# Reading a minibinder interface on a thioredoxin-like protein

A cysteine, the first in the Cys-Gly-Pro-Cys motif typical of thioredoxins, was the landmark of this binding site. The target was a thioredoxin-like protein from caecilians (Gymnophiona), and its partner was a helical minibinder of 83 residues.

Target sequence: MVRQIRTEGELDLALRRAGNRLSVLYVSSPRCGPCRYMTPYFEELCAEHCDVQFLKVDVTDSVDDFVEKFRITGLPAFYYFRNSEEVDCFAGGNKDYLLQSLTRNKSRG

Starting binder: GKSVKEKLKEQKKILKETRKVLESGKYDPEFIRKMSFKGPGKSEPWKEYVDKQLKKSEEARKDLLEDLIILTEARIKYYEKLL

Computed backbone of the complex, before any changes:
């Protein structure tokens, strides 16, 4: 259910189709240490929160440069969107913070 | 702001310094805190995460340095394409 995003066009389309439905973008790398435990947790959250669109980008595998686009300065990073607009973001491999921010952003809609 | 050439020069310097710290095998916590990137938006979750990783293990410190290399190399590649 986590959707892999490889291009800016794919991201833009996914966000437009979601509309006011919350989207969360997980920015990762296969060599990112904390991503080893954050990736399966993100997938678990996806299964538990069917009302949210879960997206993933691999900064080493994408055709477009998401590192510059989002000014990513640390991994993992998470971006929340509604109506194709960024409404929140954070970085770090903190499971509790991810759950808290997901819950918080779901209630703002 | 800064030109693409200036941004590229800065990223190459960061990469060189980071590789030196990584190759030393000491994974200096003060260097990692100094070069600690603020995540987009809120800084507290990033700071808390870095502090936790610095106390956890040498492997966790190495992971932070390797993540910095990944991001820096990606930016360098991007900036070089623009020139």
């Amino acid at each position: 259910m986590v959707r892999q995003i490889r291009t800016e066009g794919e991201l833009d389309l996914a966000l437009r189709r979601a509309g006011n439905r919350l989207s969360v973008l997980y920015v990762s790398s296969p060599r990112c240490g904390p991503c080893r435990y954050m990736t399966p947790y993100f997938e678990e959250l996806c299964a538990e929160h069917c009302d949210v669109q879960f997206l993933k980008v691999d900064v080493t595998d994408s055709v477009d440069d998401f590192v510059e686009k989002f000014r990513i300065t640390g991994l993992p990073a998470f971006y929340y969107f509604r109506n194709s607009e960024e409404v929140d973001c954070f970085a770090g491999g903190n499971k509790d913070y991810l759950l808290q921010s997901l819950t918080r952003n779901k209630s703002r809609g | 702001g800064k030109s693409v050439k200036e941004k590229l020069k800065e990223q190459k310097k960061i990469l060189k310094e980071t590789r030196k710290v990584l190759e030393s095998g000491k994974y200096d916590p003060e260097f990692i805190r100094k070069m600690s990137f603020k995540g987009p938006g809120k800084s507290e979750p990033w700071k808390e995460y870095v502090d936790k990783q610095l106390k956890k293990s040498e492997e966790a410190r190495k992971d932070l340095l390797e993540d910095l290399i990944i991001l820096t190399e990606a930016r360098i590649k991007y900036y070089e394409k623009l020139l």

All structures and binding outcomes here came from computation, and none was measured. Each mutant was made from, and compared with, the best design so far, called the baseline.

## Mutant 1: F37E

In the model, F37E seemed inconsequential for binding, and the baseline stayed. Phe37, on binder helix 2, had rested against target Thr73, whereas glutamate found no lasting partner. Elsewhere, binder Arg75 gained a salt bridge to target Glu68 while binder Lys42 lost one to target Asp88, so the changes may have offset each other.

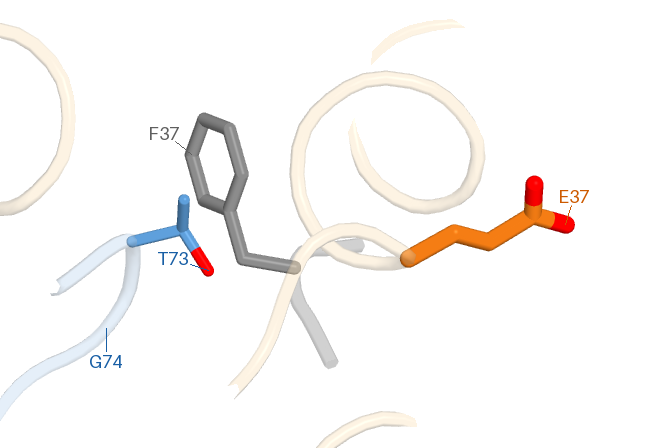
F37E beside target Thr73 and Gly74, with the old side chain gray, the new one orange and target residues blue. These views use one predicted model apiece and draw its polar contacts as dashes; the description keeps to bonds found in a majority of the models.

## Mutant 2: L71Y

Given L71Y, the binder was expected to fall far short of the baseline. Leu71, on helix 4, had nestled against target Val67 and the loop from Ile72 to Leu75. With tyrosine, no reliable bound arrangement emerged, perhaps because the hydroxyl-bearing ring was too large for that niche.

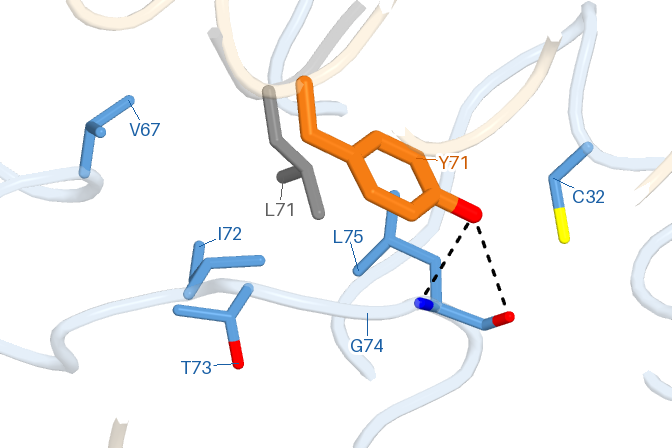
L71Y among target Cys32, Val67 and Ile72 through Leu75.

## Mutant 3: D67Y

The D67Y mutant's predicted grip was far looser than before. Asp67, on binder helix 4, had lain against the motif cysteine, target Cys32. The mutant could not be placed on the target with confidence, so crowding by the aromatic ring was only a plausible explanation.

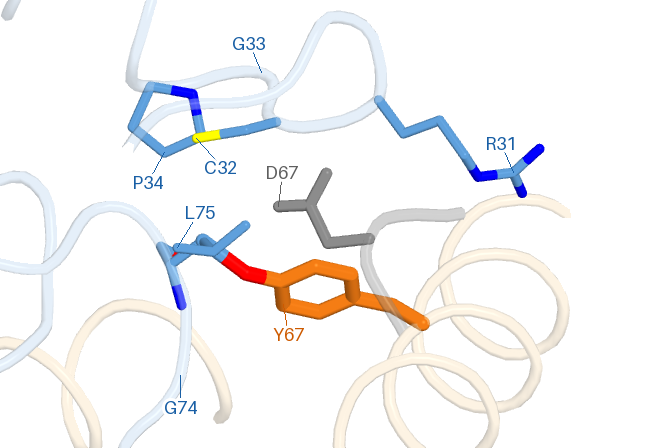
D67Y near target Arg31 through Pro34, Gly74 and Leu75.

## Mutant 4: Y49R

Once Y49R was made, the binder was predicted to hold the target far more loosely. Tyr49, on helix 3, had covered target Pro34, Gly92 and Gly93, while the arginine mutant had no dependable binding position. Glycines expose backbone that a flat ring can lie on, and a flexible, charged chain was probably a poor substitute.

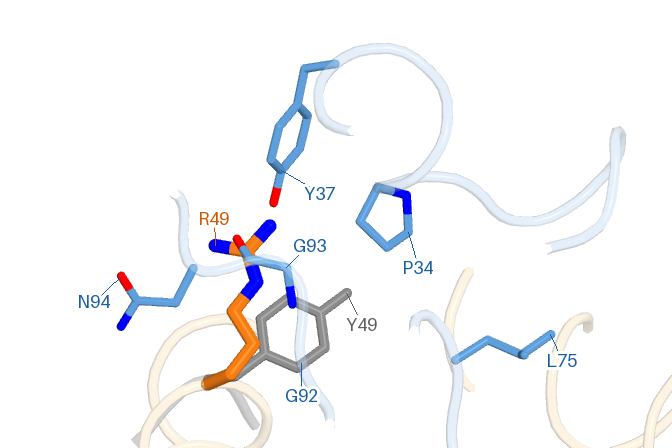
Y49R laid onto the earlier design's pose, near target Pro34, Tyr37, Gly92 and Gly93.

## Mutant 5: K9E

The K9E mutant probably bound about as strongly, according to the model, and was not kept. Neither residue made sustained contact with the target from this spot on binder helix 1, which likely explained why reversing the charge mattered so little.

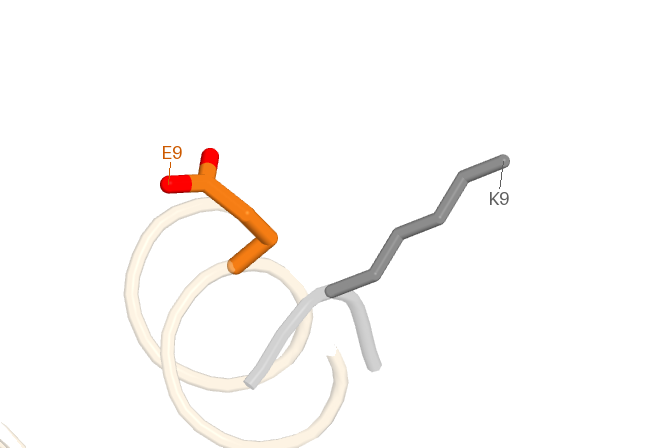
K9E, with no target residue close enough to draw.

## Mutant 6: D67E

D67E, compared with the baseline, was predicted to enhance affinity and was carried forward. Binder Asp67 had touched target Cys32, and glutamate also reached target Pro34 and Leu75. Binder Asp63 gained contact with that proline too. The extra methylene may have let the side chain lie along this largely nonpolar patch without tyrosine's bulk.

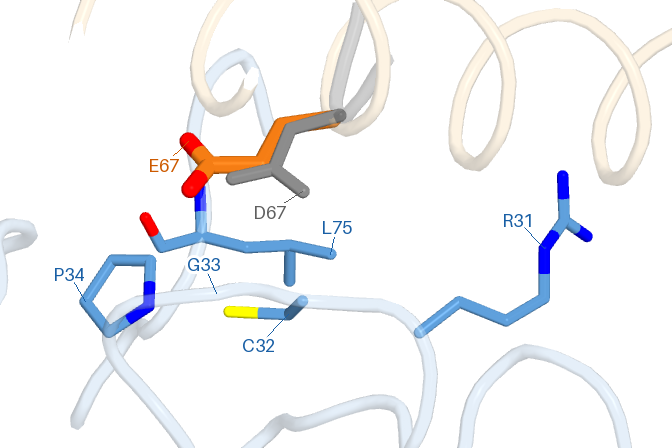
D67E beside target Cys32, Pro34 and Leu75.

## Mutant 7: K52E

Placed in the baseline, K52E seemed to make little difference to computed binding and was left out. Neither lysine nor glutamate engaged the target steadily from this part of binder helix 3, so there was no direct interaction to gain or lose.

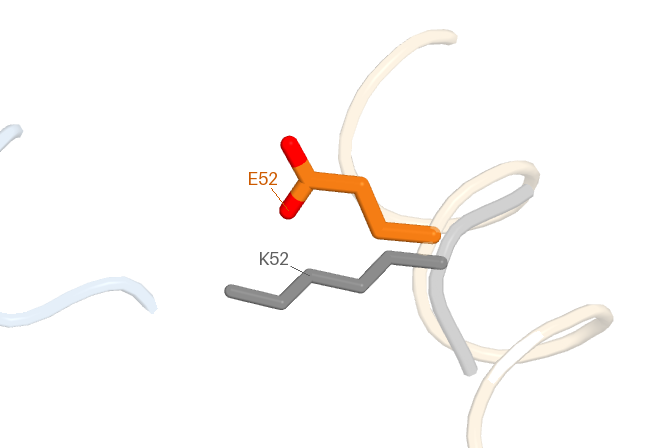
K52E, with no target residue near enough to appear.

## Mutant 8: Y49L

With Y49L, binding was expected to fall far below the baseline. Binder Tyr49 had spanned target Gly92 and Gly93, but leucine reached only Gly92. Other contacts shifted as well: binder Ile70 left target Ser29, and binder Arg75 traded its hydrogen bond to the target's Ile72 backbone for a salt bridge with Glu68. Hydrophobicity alone apparently could not replace tyrosine.

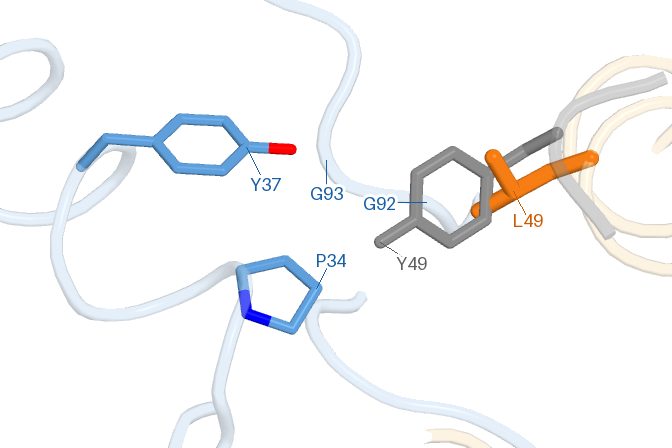
Y49L near target Pro34, Tyr37, Gly92 and Gly93.

## Mutant 9: E67Q

The E67Q mutant's modelled grip was about as tight as before, so glutamate stayed. Binder Glu67 had leaned on target Cys32, Pro34 and Leu75, while glutamine instead hydrogen-bonded to the Leu75 backbone. The even trade suggested that this position did not need a negative charge.

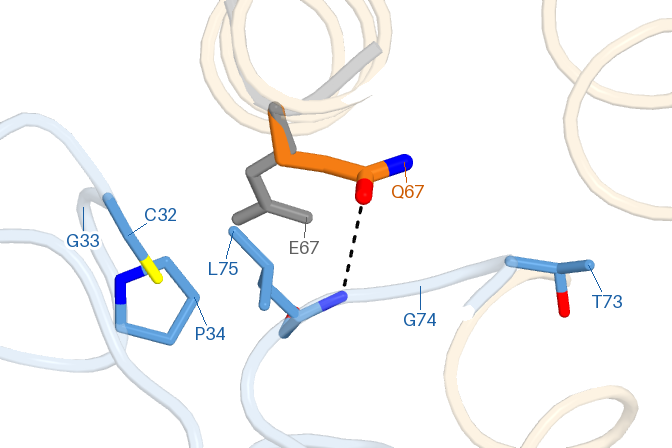
E67Q with target Cys32 through Pro34 and Thr73 through Leu75.

## Mutant 10: L71F

Once L71F was in place, the predicted hold on the target was far weaker. Binder Leu71's fit against target Val67 and Ile72 through Leu75 gave way to a complex too uncertain to interpret. Phenylalanine lacks tyrosine's hydroxyl, so the rigid ring itself looked like the problem with both aromatics.

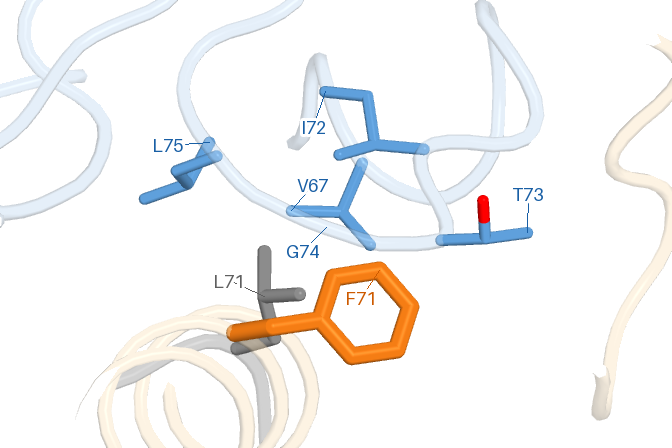
L71F among target Val67 and Ile72 through Leu75.

## Mutant 11: K42V

The K42V mutant probably bound more strongly, by prediction, and became the baseline. Lys42, in a binder loop, had paired with target Asp88 in the starting design but by now had no regular partner. Valine settled against target Thr73, where its short, branched side chain may have suited the threonine's methyl group.

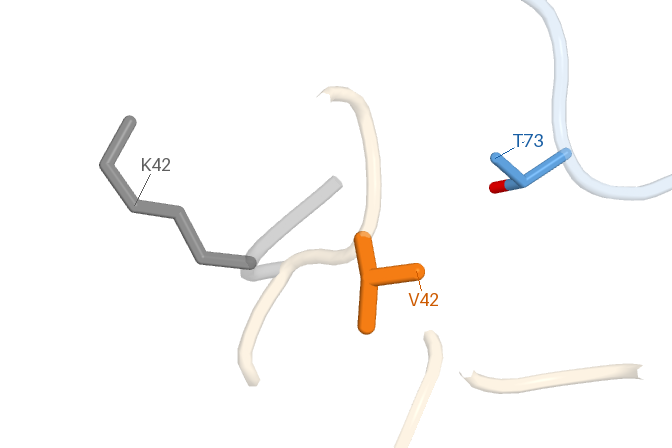
K42V beside target Thr73.

## Mutant 12: E67I

Relative to the baseline, E67I was predicted to raise affinity, and it was kept. Binder Glu67 had been touching target Pro34 and Leu75; isoleucine retained those and added Cys32 and Gly74. Binder Pro45 also picked up target Phe90. A branched hydrocarbon plausibly fitted this patch while avoiding the cost of stripping water from a carboxylate.

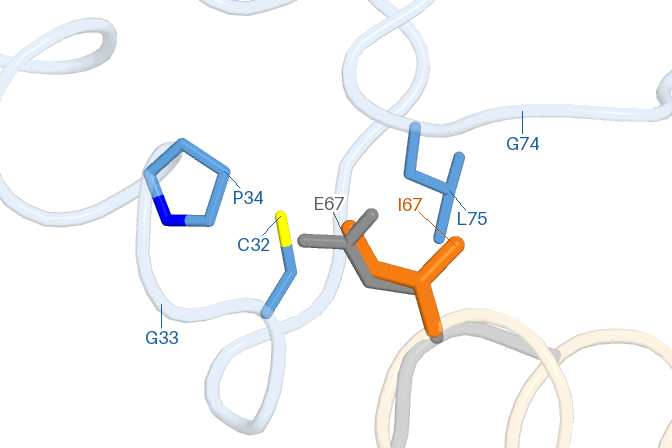
E67I among target Cys32, Gly33, Pro34, Gly74 and Leu75.

## Mutant 13: W46R

W46R seemed strongly unfavorable to modelled binding. Trp46, on binder helix 3, had stretched across target Thr73, Gly74, Ala91 and Gly92, of which arginine kept only Gly74 and Ala91. Binder Pro40, Pro45 and Tyr79 also lost contacts, although binder Tyr49 gained a hydrogen bond to the target's Gly93 backbone. The broad indole probably covered this surface of small residues in a way arginine could not.

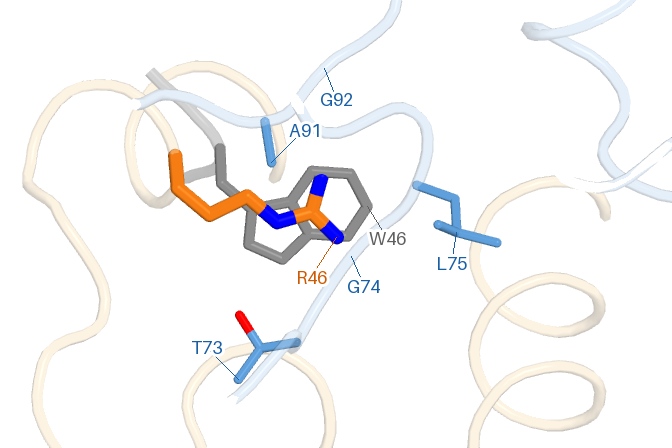
W46R near target Thr73 through Leu75, Ala91 and Gly92.

## Mutant 14: I70M

Given I70M, the mutant was expected to trail the baseline in binding. Ile70, on binder helix 4, had met target Ser29, Arg31, Cys32 and Leu75, and methionine gave up Cys32 and Leu75. Binder Ile67 also lost the cysteine, while binder Trp46 left target Thr73 and gained a backbone hydrogen bond with target Ala91. Isoleucine's branch may have filled space that an unbranched chain left open.

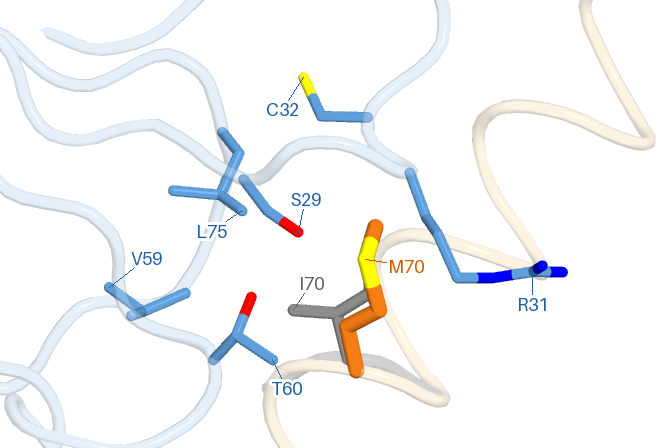
I70M near target Ser29, Arg31, Cys32, Val59, Thr60 and Leu75.

## Mutant 15: D63L

The D63L mutant's computed grip was looser than before. Asp63, on binder helix 4, had sat against target Pro34, and leucine touched target Gly33 instead. That small shift did not clearly explain the loss, but adding hydrophobicity near the motif was evidently no guarantee of improvement.

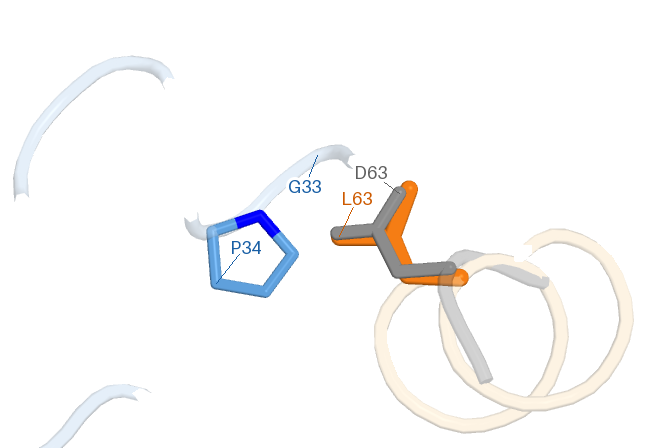
D63L beside target Gly33 and Pro34.

## Mutant 16: P45K

Once P45K was made, the binder was predicted to hold on about as tightly, and proline was retained. From binder helix 3, both residues lay against target Phe90 and Tyr97, though the mutant lost binder Pro40's contact with target Arg71. Lysine's methylenes probably stood in for the proline ring.

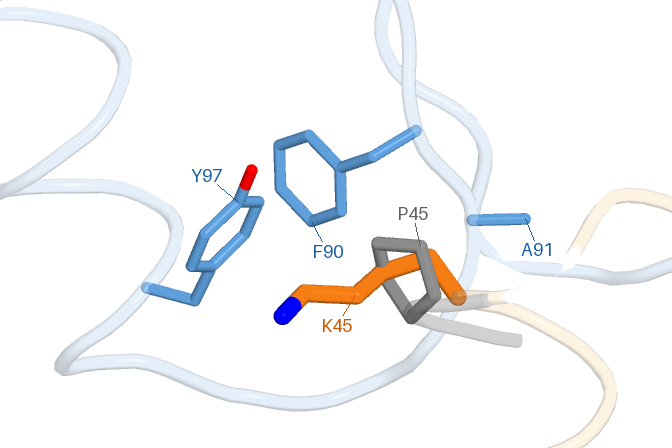
P45K near target Phe90, Ala91 and Tyr97.

## Mutant 17: L71R

The L71R mutant probably bound less strongly, going by the model. Binder Leu71 had contacted target Val67 and Ile72 through Leu75, whereas arginine kept only Thr73, adding a hydrogen bond to its backbone. That polar link apparently did not repay the lost nonpolar packing, although the setback was smaller than with either aromatic.

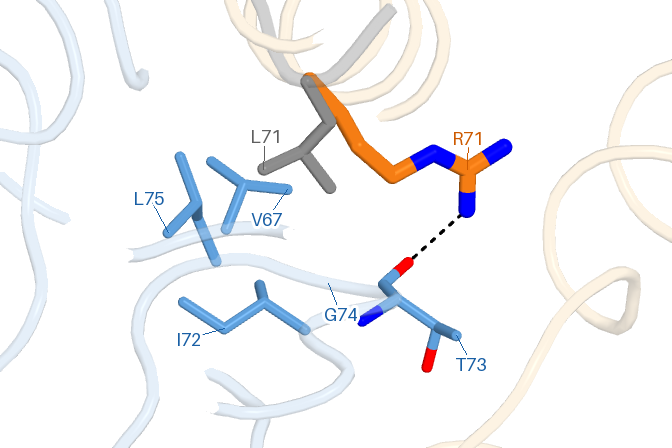
L71R among target Val67 and Ile72 through Leu75.

## Mutant 18: Y49K

Y49K was predicted to reduce affinity sharply against the baseline. Binder Tyr49 had lain over target Pro34, Gly92 and Gly93, but lysine merely grazed Gly92. Binder Pro45 also came away from target Phe90 and Tyr97, and binder Ile67 from target Pro34. As with arginine and leucine, losing the flat ring was the likely cause.

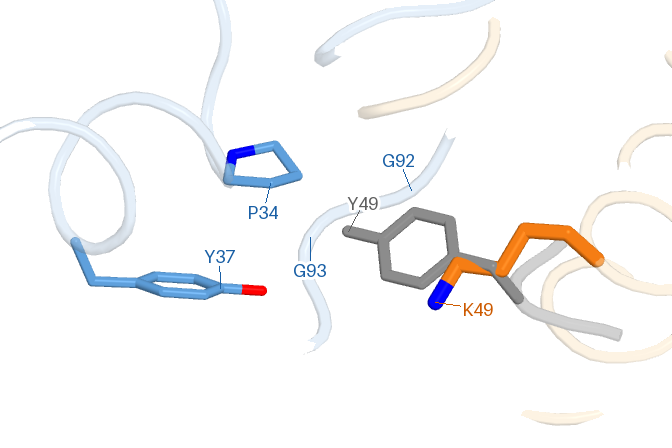
Y49K near target Pro34, Tyr37, Gly92 and Gly93.

## Mutant 19: E66D

E66D seemed neutral for predicted binding and was not adopted. Both acids only brushed target Arg31 from binder helix 4, so shortening the side chain while keeping its charge presumably disturbed little.

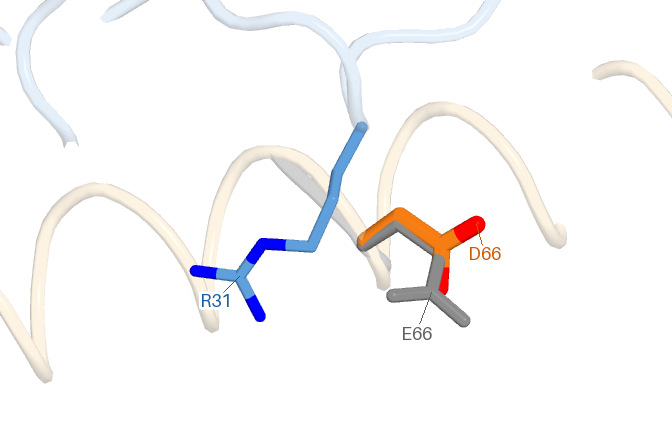
E66D beside target Arg31.

## The best design and what the target favored

The best design was mutant 12, with valine at position 42 and isoleucine at 67, the latter reached by way of glutamate. It was predicted to bind far better than the start, with a confidently modelled interface.

Final binder: GKSVKEKLKEQKKILKETRKVLESGKYDPEFIRKMSFKGPGVSEPWKEYVDKQLKKSEEARKDLLEILIILTEARIKYYEKLL

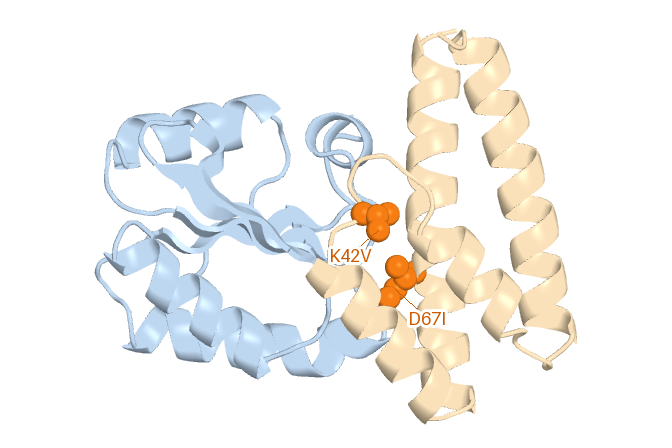
The final complex, with the target pale blue, the binder pale orange and the side chains changed by K42V and D67I as orange spheres.

The predictions favored branched, nonpolar side chains on binder helix 4: Ile67 and Ile70 against target Cys32 and Leu75, and Leu71 against target Val67 and the Ile72 to Leu75 loop. On binder helix 3 they favored broad aromatics, Trp46 and Tyr49, over the target's glycine-rich surface. They also preferred valine to lysine at binder position 42, beside target Thr73, and aspartate to leucine at 63.

Polar contacts completed the modelled interface, with binder Glu73 meeting target Arg31, binder Arg75 the target's Ile72 backbone, and binder Tyr79 target Glu68, though those binder positions were never varied. Binder positions 9, 37, 45, 52 and 66 tolerated the edits tried.

The changes to avoid in the binder, by these predictions, were tyrosine at 67, aromatics or arginine at 71, methionine at 70, and swapping the rings at 46 and 49 for non-aromatic side chains.